# A nanobody against a helix-turn-helix domain-containing protein

The target was a small helix-turn-helix domain-containing protein. The nanobody's site spanned a helical face and an adjoining stretch of strands and loop.

Target sequence: MNKTPQYMNYAQTMDYLGIHSYKTLYKFIREGLKVSNVAGTKRIKKTDVDDFMKKHTANPLPYDYDGFYD

Starting nanobody: QVQLQESGGGLVQAGGSLRLSCAASGRTSYIFAVGWFRQAPGKEREFVATIKSIDDSTYYTDSVKGRFTISRDNAKNTVYLQMNSLKPDDTAVYYCAATLDDWDTLTRPSQYGYWGQGTQVTVSS

Modelled complex:
């Protein structure tokens, strides 16, 4: 079975979210985007990004976005 | 998809100064940290200094603290290593390196996926 959840580094996560800066990514992390430590480095699980987006579509963050819907 | 090019190496007398430059090109907005490493003949590549892109926080190996300063010019996509009070023991090939990953530590060469070709620094007495 190849249903293993995809883990992304920060660059891949930014591409997936359509954002262009680490400051915006870190804002999302502060607001609840989960980060995993895998073998001494940080990874973000694709399903956790999807869950974060689902929460914030229903209860949007304060207006202050940098390419969020671009 | 990041390319790095060092410059600024050369021959200098002990007590002198040099500034190394590391110019980055390609997908530079995704660089998490840039580090400097050095390798003397017959020795392993050793950590010198690193700077993080998010907040310009820095970390130095003990033997260079107070003498070397790492800095970044975001507009030029360039990281600098200012080397003051140089000693013969600082003689080495200096490499800049970049990582896209947020590692727990940033002091090991294996944590950096992109490397320059190196610039020679020679400190004579």
């Amino acid at each position: 079975m190849n249903k293993t959840p995809q883990y992304m580094n920060y660059a891949q996560t930014m591409d997936y979210l359509g954002i262009h800066s680490y400051k915006t990514l870190y804002k999302f992390i502060r607001e609840g985007l989960k980060v995993s430590n895998v073998a001494g480095t940080k990874r973000i699980k694709k399903t956790d990004v999807d869950d974060f987006m689902k929460k914030h579509t229903a209860n949007p963050l304060p207006y202050d976005y940098d390419g969020f819907y671009d | 998809q990041v390319q790095l090019q060092e410059s600024g190496g050369g021959l200098v007398q002990a007590g002198g100064s040099l500034r190394l430059s590391c110019a980055a090109s390609g997908r530079t907005s995704y660089i998490f940290a840039v580090g400097w490493f050095r390798q003397a003949p017959g020795k392993e590549r050793e950590f010198v200094a690193t700077i993080k892109s998010i907040d310009d926080s820095t970390y130095y190996t003990d033997s260079v603290k107070g003498r070397f300063t790492i800095s970044r010019d975001n507009a030029k996509n360039t990281v600098y290593l200012q080397m003051n009070s140089l000693k013969p023991d600082d003689t080495a090939v200096y490499y800049c390196a970049a990582t896209l990953d947020d590692w727990d530590t940033l002091t090991r060469p294996s944590q950096y996926g992109y490397w320059g070709q190196g610039t020679q620094v020679t400190v004579s007495s």

All structures and binding outcomes here came from computation, and none was measured. Residues are numbered sequentially along each chain, without an antibody numbering scheme.

In the starting model, CDR1 and CDR2 lay against the target's helices, around D15 and Y22, while CDR3 ran alongside the target's G40, T41 and K42. Each variant was built on the running best and compared with it.

## CDR3 at the strand edge, CDR1 on the helices

Together, I31Y and D104H were predicted to diminish binding. The binder's I31 had only grazed the target's Y22, whereas D104 had hydrogen-bonded to the target's N37, paired backbones with G40 and formed a salt bridge with K42. The variant could not be placed reliably on the target. Losing the acid was a plausible cause, though neither mutation was isolated.

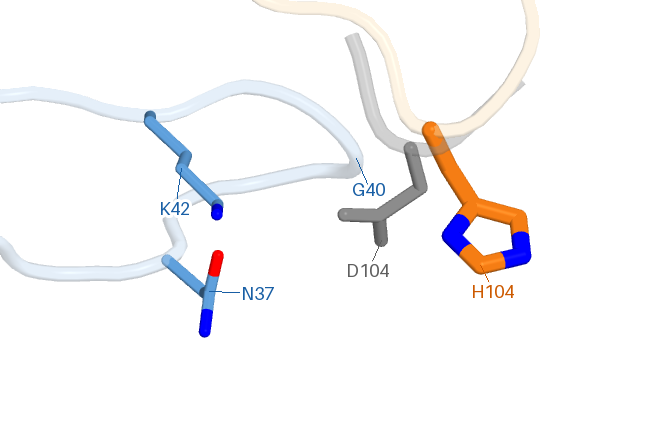
D104H beside the target's N37, G40 and K42, with the old side chain gray, the new one orange and target residues blue. Dashes in these pictures mark polar contacts in a single prediction; some don't hold up in repeat predictions, and the text doesn't count them.

D104G alone appeared detrimental to predicted binding. It too gave no dependable model of the complex. Glycine can still make backbone hydrogen bonds, so the loss suggested a need for the carboxylate facing the target's N37 and K42, although added loop flexibility may have contributed.

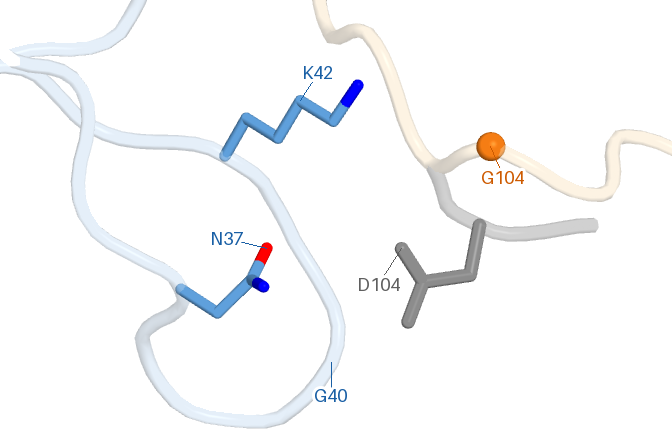
D104G with the target's N37, G40 and K42.

Introduced into the starting binder, Y30H was a roughly neutral change for predicted binding. Tyrosine had rested on the target's A11, M14 and D15, with a hydrogen bond to D15 and a backbone hydrogen bond to Y22. Histidine kept these bonds and the A11 contact, so the larger ring's extra packing seemed dispensable. The mutation was not carried forward.

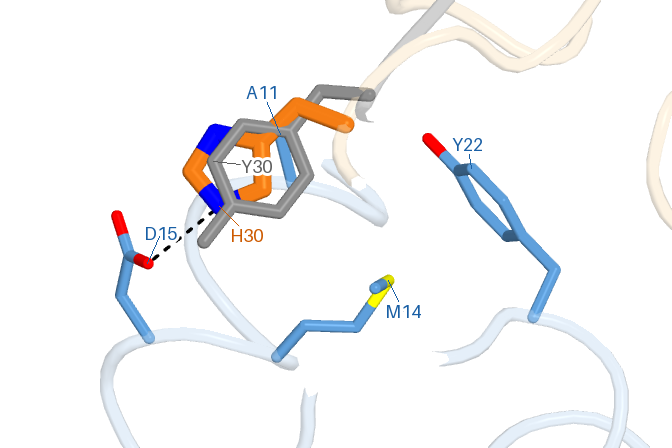
Y30H with the target's A11, M14, D15 and Y22.

With Y30P and D104E, the modelled association seemed to deteriorate. No clear binding position emerged. Proline cannot donate a hydrogen bond to the target's D15, and glutamate keeps the charge but may overreach N37 and K42. Either could have been responsible.

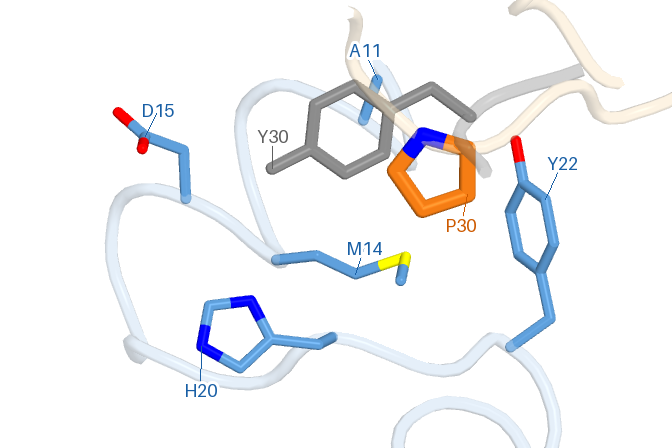
Y30P with the target's A11, M14, D15, H20 and Y22.

Y30H with F32M produced a predicted loss in binding. The binder's F32 had packed against the target's Y10 and Y22, and the variant's placement was uncertain. Since Y30H had been tolerated alone, suspicion fell on the flexible methionine, or on weakening both packing positions at once.

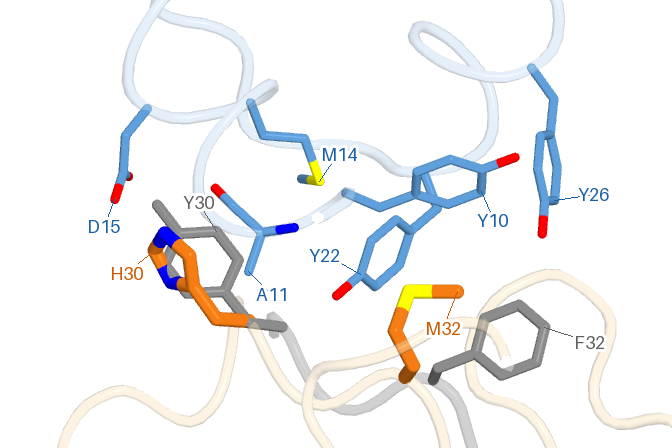
Y30H and F32M with the target's Y10, A11, M14, D15, Y22 and Y26.

After Y30K, the binder was expected to bind about as before. Lysine lay along the target's A11 and M14, kept the backbone bond to Y22 and formed a salt bridge with D15. Like histidine, it offered some packing and a polar partner for the acid, which apparently sufficed. The starting design remained the running best.

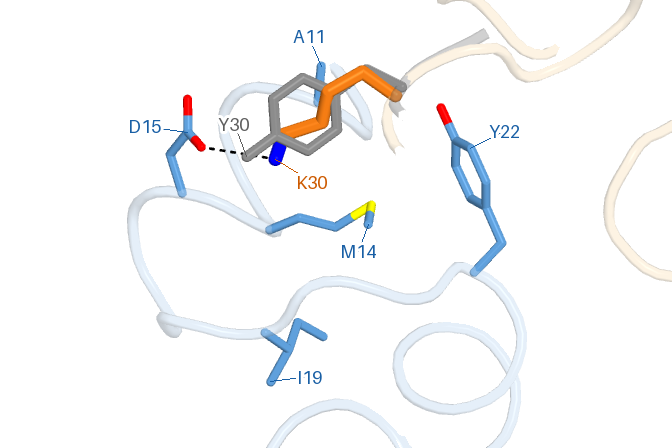
Y30K with the target's A11, M14, D15, I19 and Y22.

## Around the target's Y10, A11 and Y22

Judged against the running best, F32I with L100Y conferred a large improvement in predicted binding. The binder's I32 packed on the target's Y10 and Y22, as phenylalanine had. Its Y100 settled against the target's A11, where leucine had only brushed A11 and Y22.

Contacts also shifted nearby. The binder's S29 gained a hydrogen bond to the backbone of the target's H20, packing on S21 and backbone pairing with Y22. The binder's Y30 lost its packing on D15 and its backbone bond to Y22, and D101 lost its hydrogen bond to the target's N9. CDR1 may have reseated more favorably, but the credit could not be divided between the mutations. Both were carried forward.

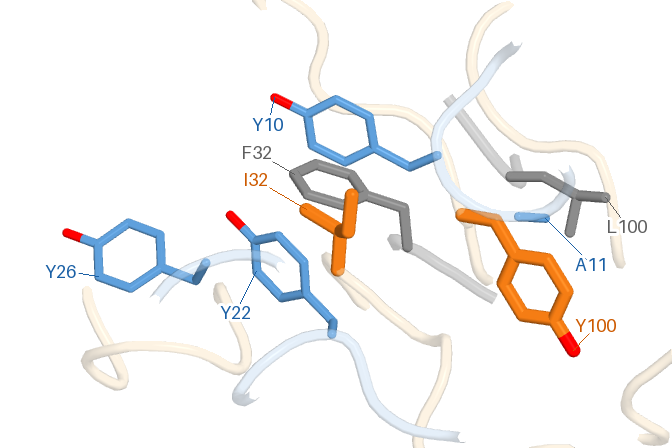
F32I and L100Y with the target's Y10, A11, Y22 and Y26.

I54L, in CDR2, appeared largely inconsequential for predicted binding. Isoleucine had packed on the target's Y22 and Y26, while leucine kept only Y26. This patch seemed to tolerate a change in hydrophobic shape, and I54 stayed.

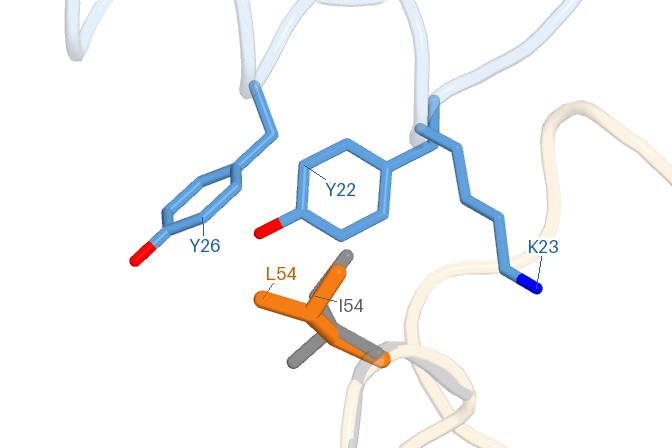
I54L with the target's Y22, K23 and Y26.

S29A with D102R was a major setback for predicted binding. Alanine removed the hydroxyl available to the backbone of the target's H20. The binder's D102 had hydrogen-bonded to the target's Y10, packed on Y10 and K42, and made backbone bonds with T41 and K42. A bulky cation probably fitted poorly beside that lysine, but the complex was too uncertain to show which mutation mattered.

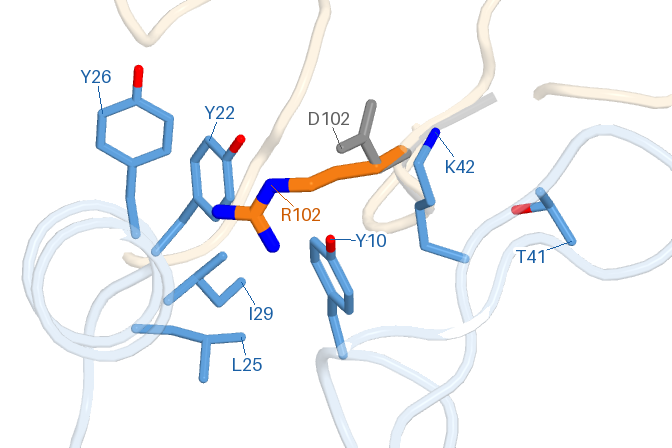
D102R, laid onto the earlier design's pose, with target residues including Y10, Y26, T41 and K42.

With Y100M, the modelled association seemed to improve. Tyrosine had packed on the target's A11, whereas methionine only skimmed Y10 and A11, so the contacts did not explain the gain. The variant, which retained I32, became the running best.

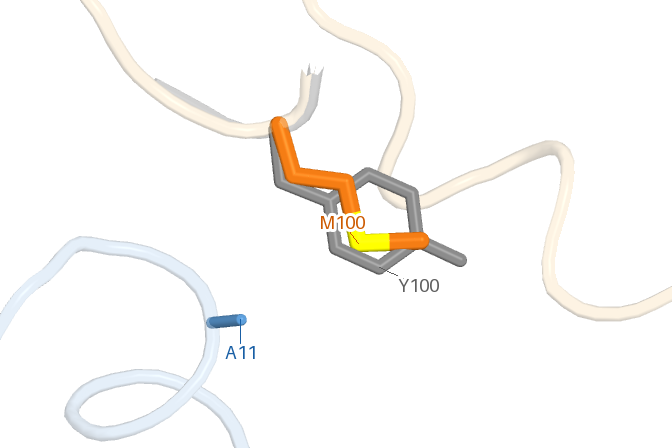
Y100M with the target's A11.

## The acidic patch at D15 and the flanking loops

Introduced into the running best, R27Q produced a large loss in predicted binding. The binder's R27 had formed a salt bridge with the target's D15, and with glutamine no convincing complex was found. Glutamine is polar but shorter and uncharged, so the ion pair was probably an anchor.

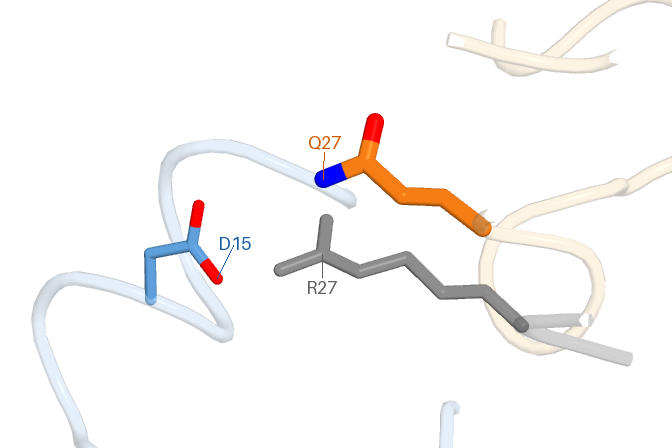
R27Q with the target's D15.

After Y30R and D104K, the binder was expected to bind far more loosely. Its Y30 had by then been packing on the target's A11, M14 and H20 while hydrogen-bonding to D15. The variant had no trustworthy placement. Arginine might have paired with D15, as lysine had earlier, but D104K put a positive charge against the target's K42, making it the likelier, though unproven, cause.

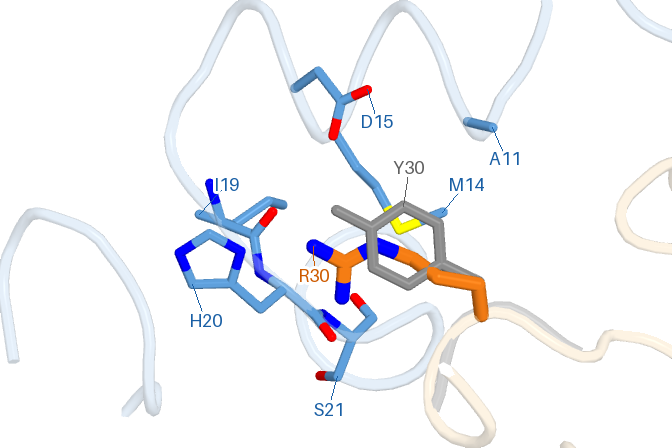
Y30R, laid onto the earlier design's pose, with the target's A11, M14, D15, I19, H20 and S21.

Against the running best, I54M with D101N conferred greatly diminished predicted binding. The binder's I54 had packed on the target's Y22, K23 and Y26, while D101 had only lightly touched N9 and T41. Poorer packing or the lost charge might have contributed, but without a reliable complex they could not be separated.

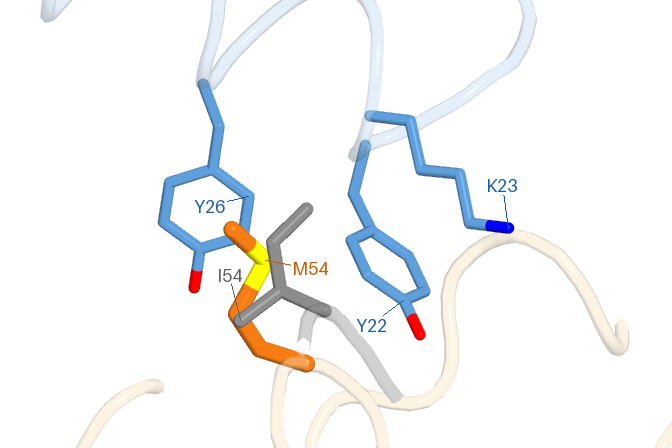
I54M with the target's Y22, K23 and Y26.

Y30H with I31Q appeared strongly detrimental to predicted binding. The variant found no settled position. Y30H had been neutral only in the starting design, before tyrosine packed on the target's H20. The binder's I31 hardly met the target's Y22, but might have supported the shape of CDR1, so either mutation could have mattered.

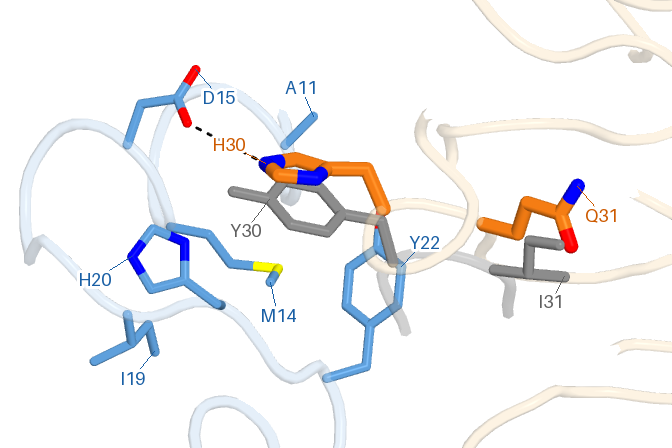
Y30H and I31Q with the target's A11, M14, D15, I19, H20 and Y22.

## Hydrophobic packing by CDR1 and CDR3

I32F with P109E was a severe setback for predicted binding. It returned the larger ring to the spot against the target's Y10 and Y22 and replaced a binder proline that made no steady target contact. No reliable complex resulted. This fitted a preference for isoleucine, but removing the proline could also have loosened CDR3.

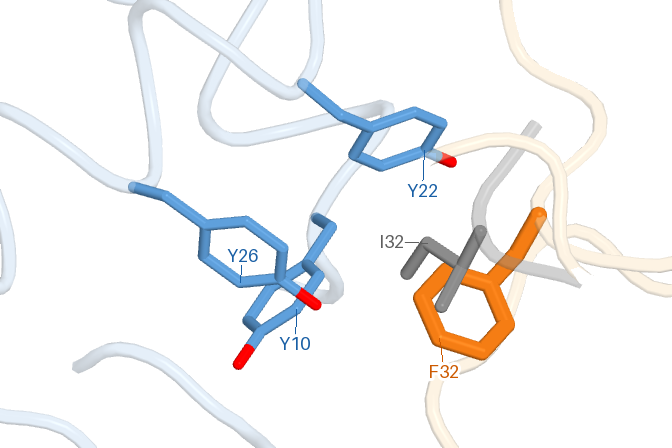
I32F with the target's Y10, Y22 and Y26.

With Y30H and W103L, the modelled association seemed to deteriorate sharply. The binder's W103 had covered the target's G40 and T41, where glycine's exposed backbone suits a flat ring. Leucine may have covered it poorly, but the placement was uncertain and Y30H could have shared the blame.

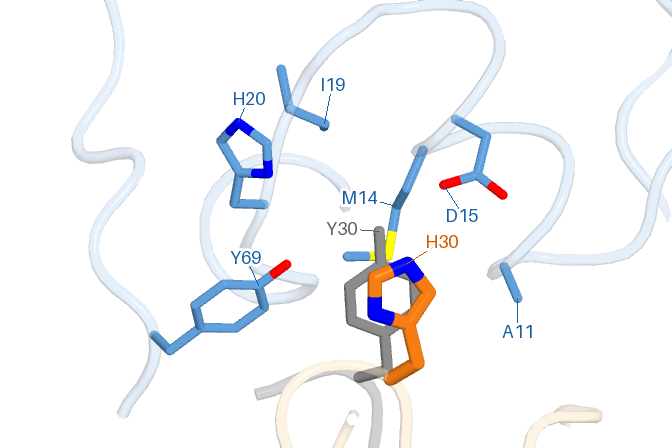
Y30H with the target's A11, M14, D15, I19, H20 and Y69.

I32T alone produced a large loss in predicted binding. Where isoleucine had packed on the target's Y10 and Y22, threonine made only glancing contact. A salt bridge gained between the binder's D101 and the target's R43 did not compensate. Threonine is also branched but is smaller and polar, suggesting that these rings needed more nonpolar surface.

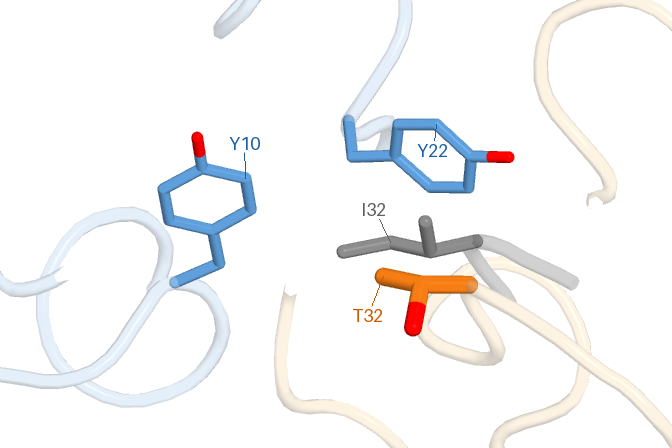
I32T with the target's Y10 and Y22.

## The whole interface

The best design carried F32I and L100M. It was predicted to bind far better than the starting nanobody, with moderate confidence in the modelled interface.

Final sequence: QVQLQESGGGLVQAGGSLRLSCAASGRTSYIIAVGWFRQAPGKEREFVATIKSIDDSTYYTDSVKGRFTISRDNAKNTVYLQMNSLKPDDTAVYYCAATMDDWDTLTRPSQYGYWGQGTQVTVSS

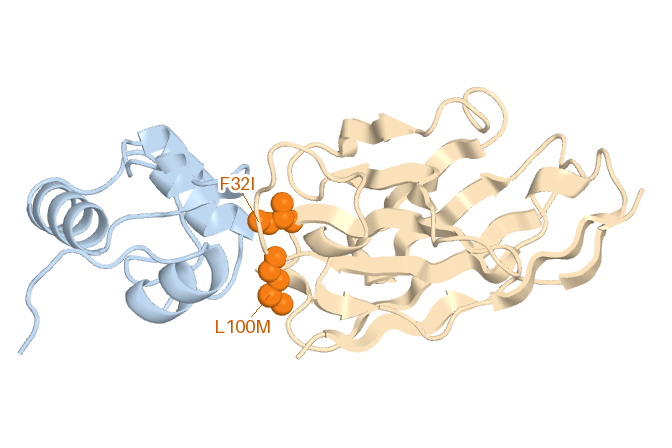
The final complex, with the target pale blue, the binder pale orange and the side chains that differ from the start as orange spheres.

On the helical face, the predictions favored arginine at binder position 27 to pair with the target's D15, and isoleucine at 32 against Y10 and Y22. Binder position 30 suited a side chain that could both pack near the target's A11 and bond to D15, although alternatives to tyrosine held up only in the starting design. The binder's S29 secured the target's H20–Y22 stretch in the model. Isoleucine or leucine served at binder position 54, and methionine was preferred to tyrosine at 100 for unclear reasons.

At the strand edge, the favored designs kept the binder's D102, W103 and D104, combining backbone pairing, a flat ring over the target's G40 and T41, and acids near K42. Of these, only D104 was changed in isolation. The predictions argued against removing that aspartate, neutralizing R27 or putting a small polar residue at binder position 32, and more tentatively against placing positive charge beside the target's K42.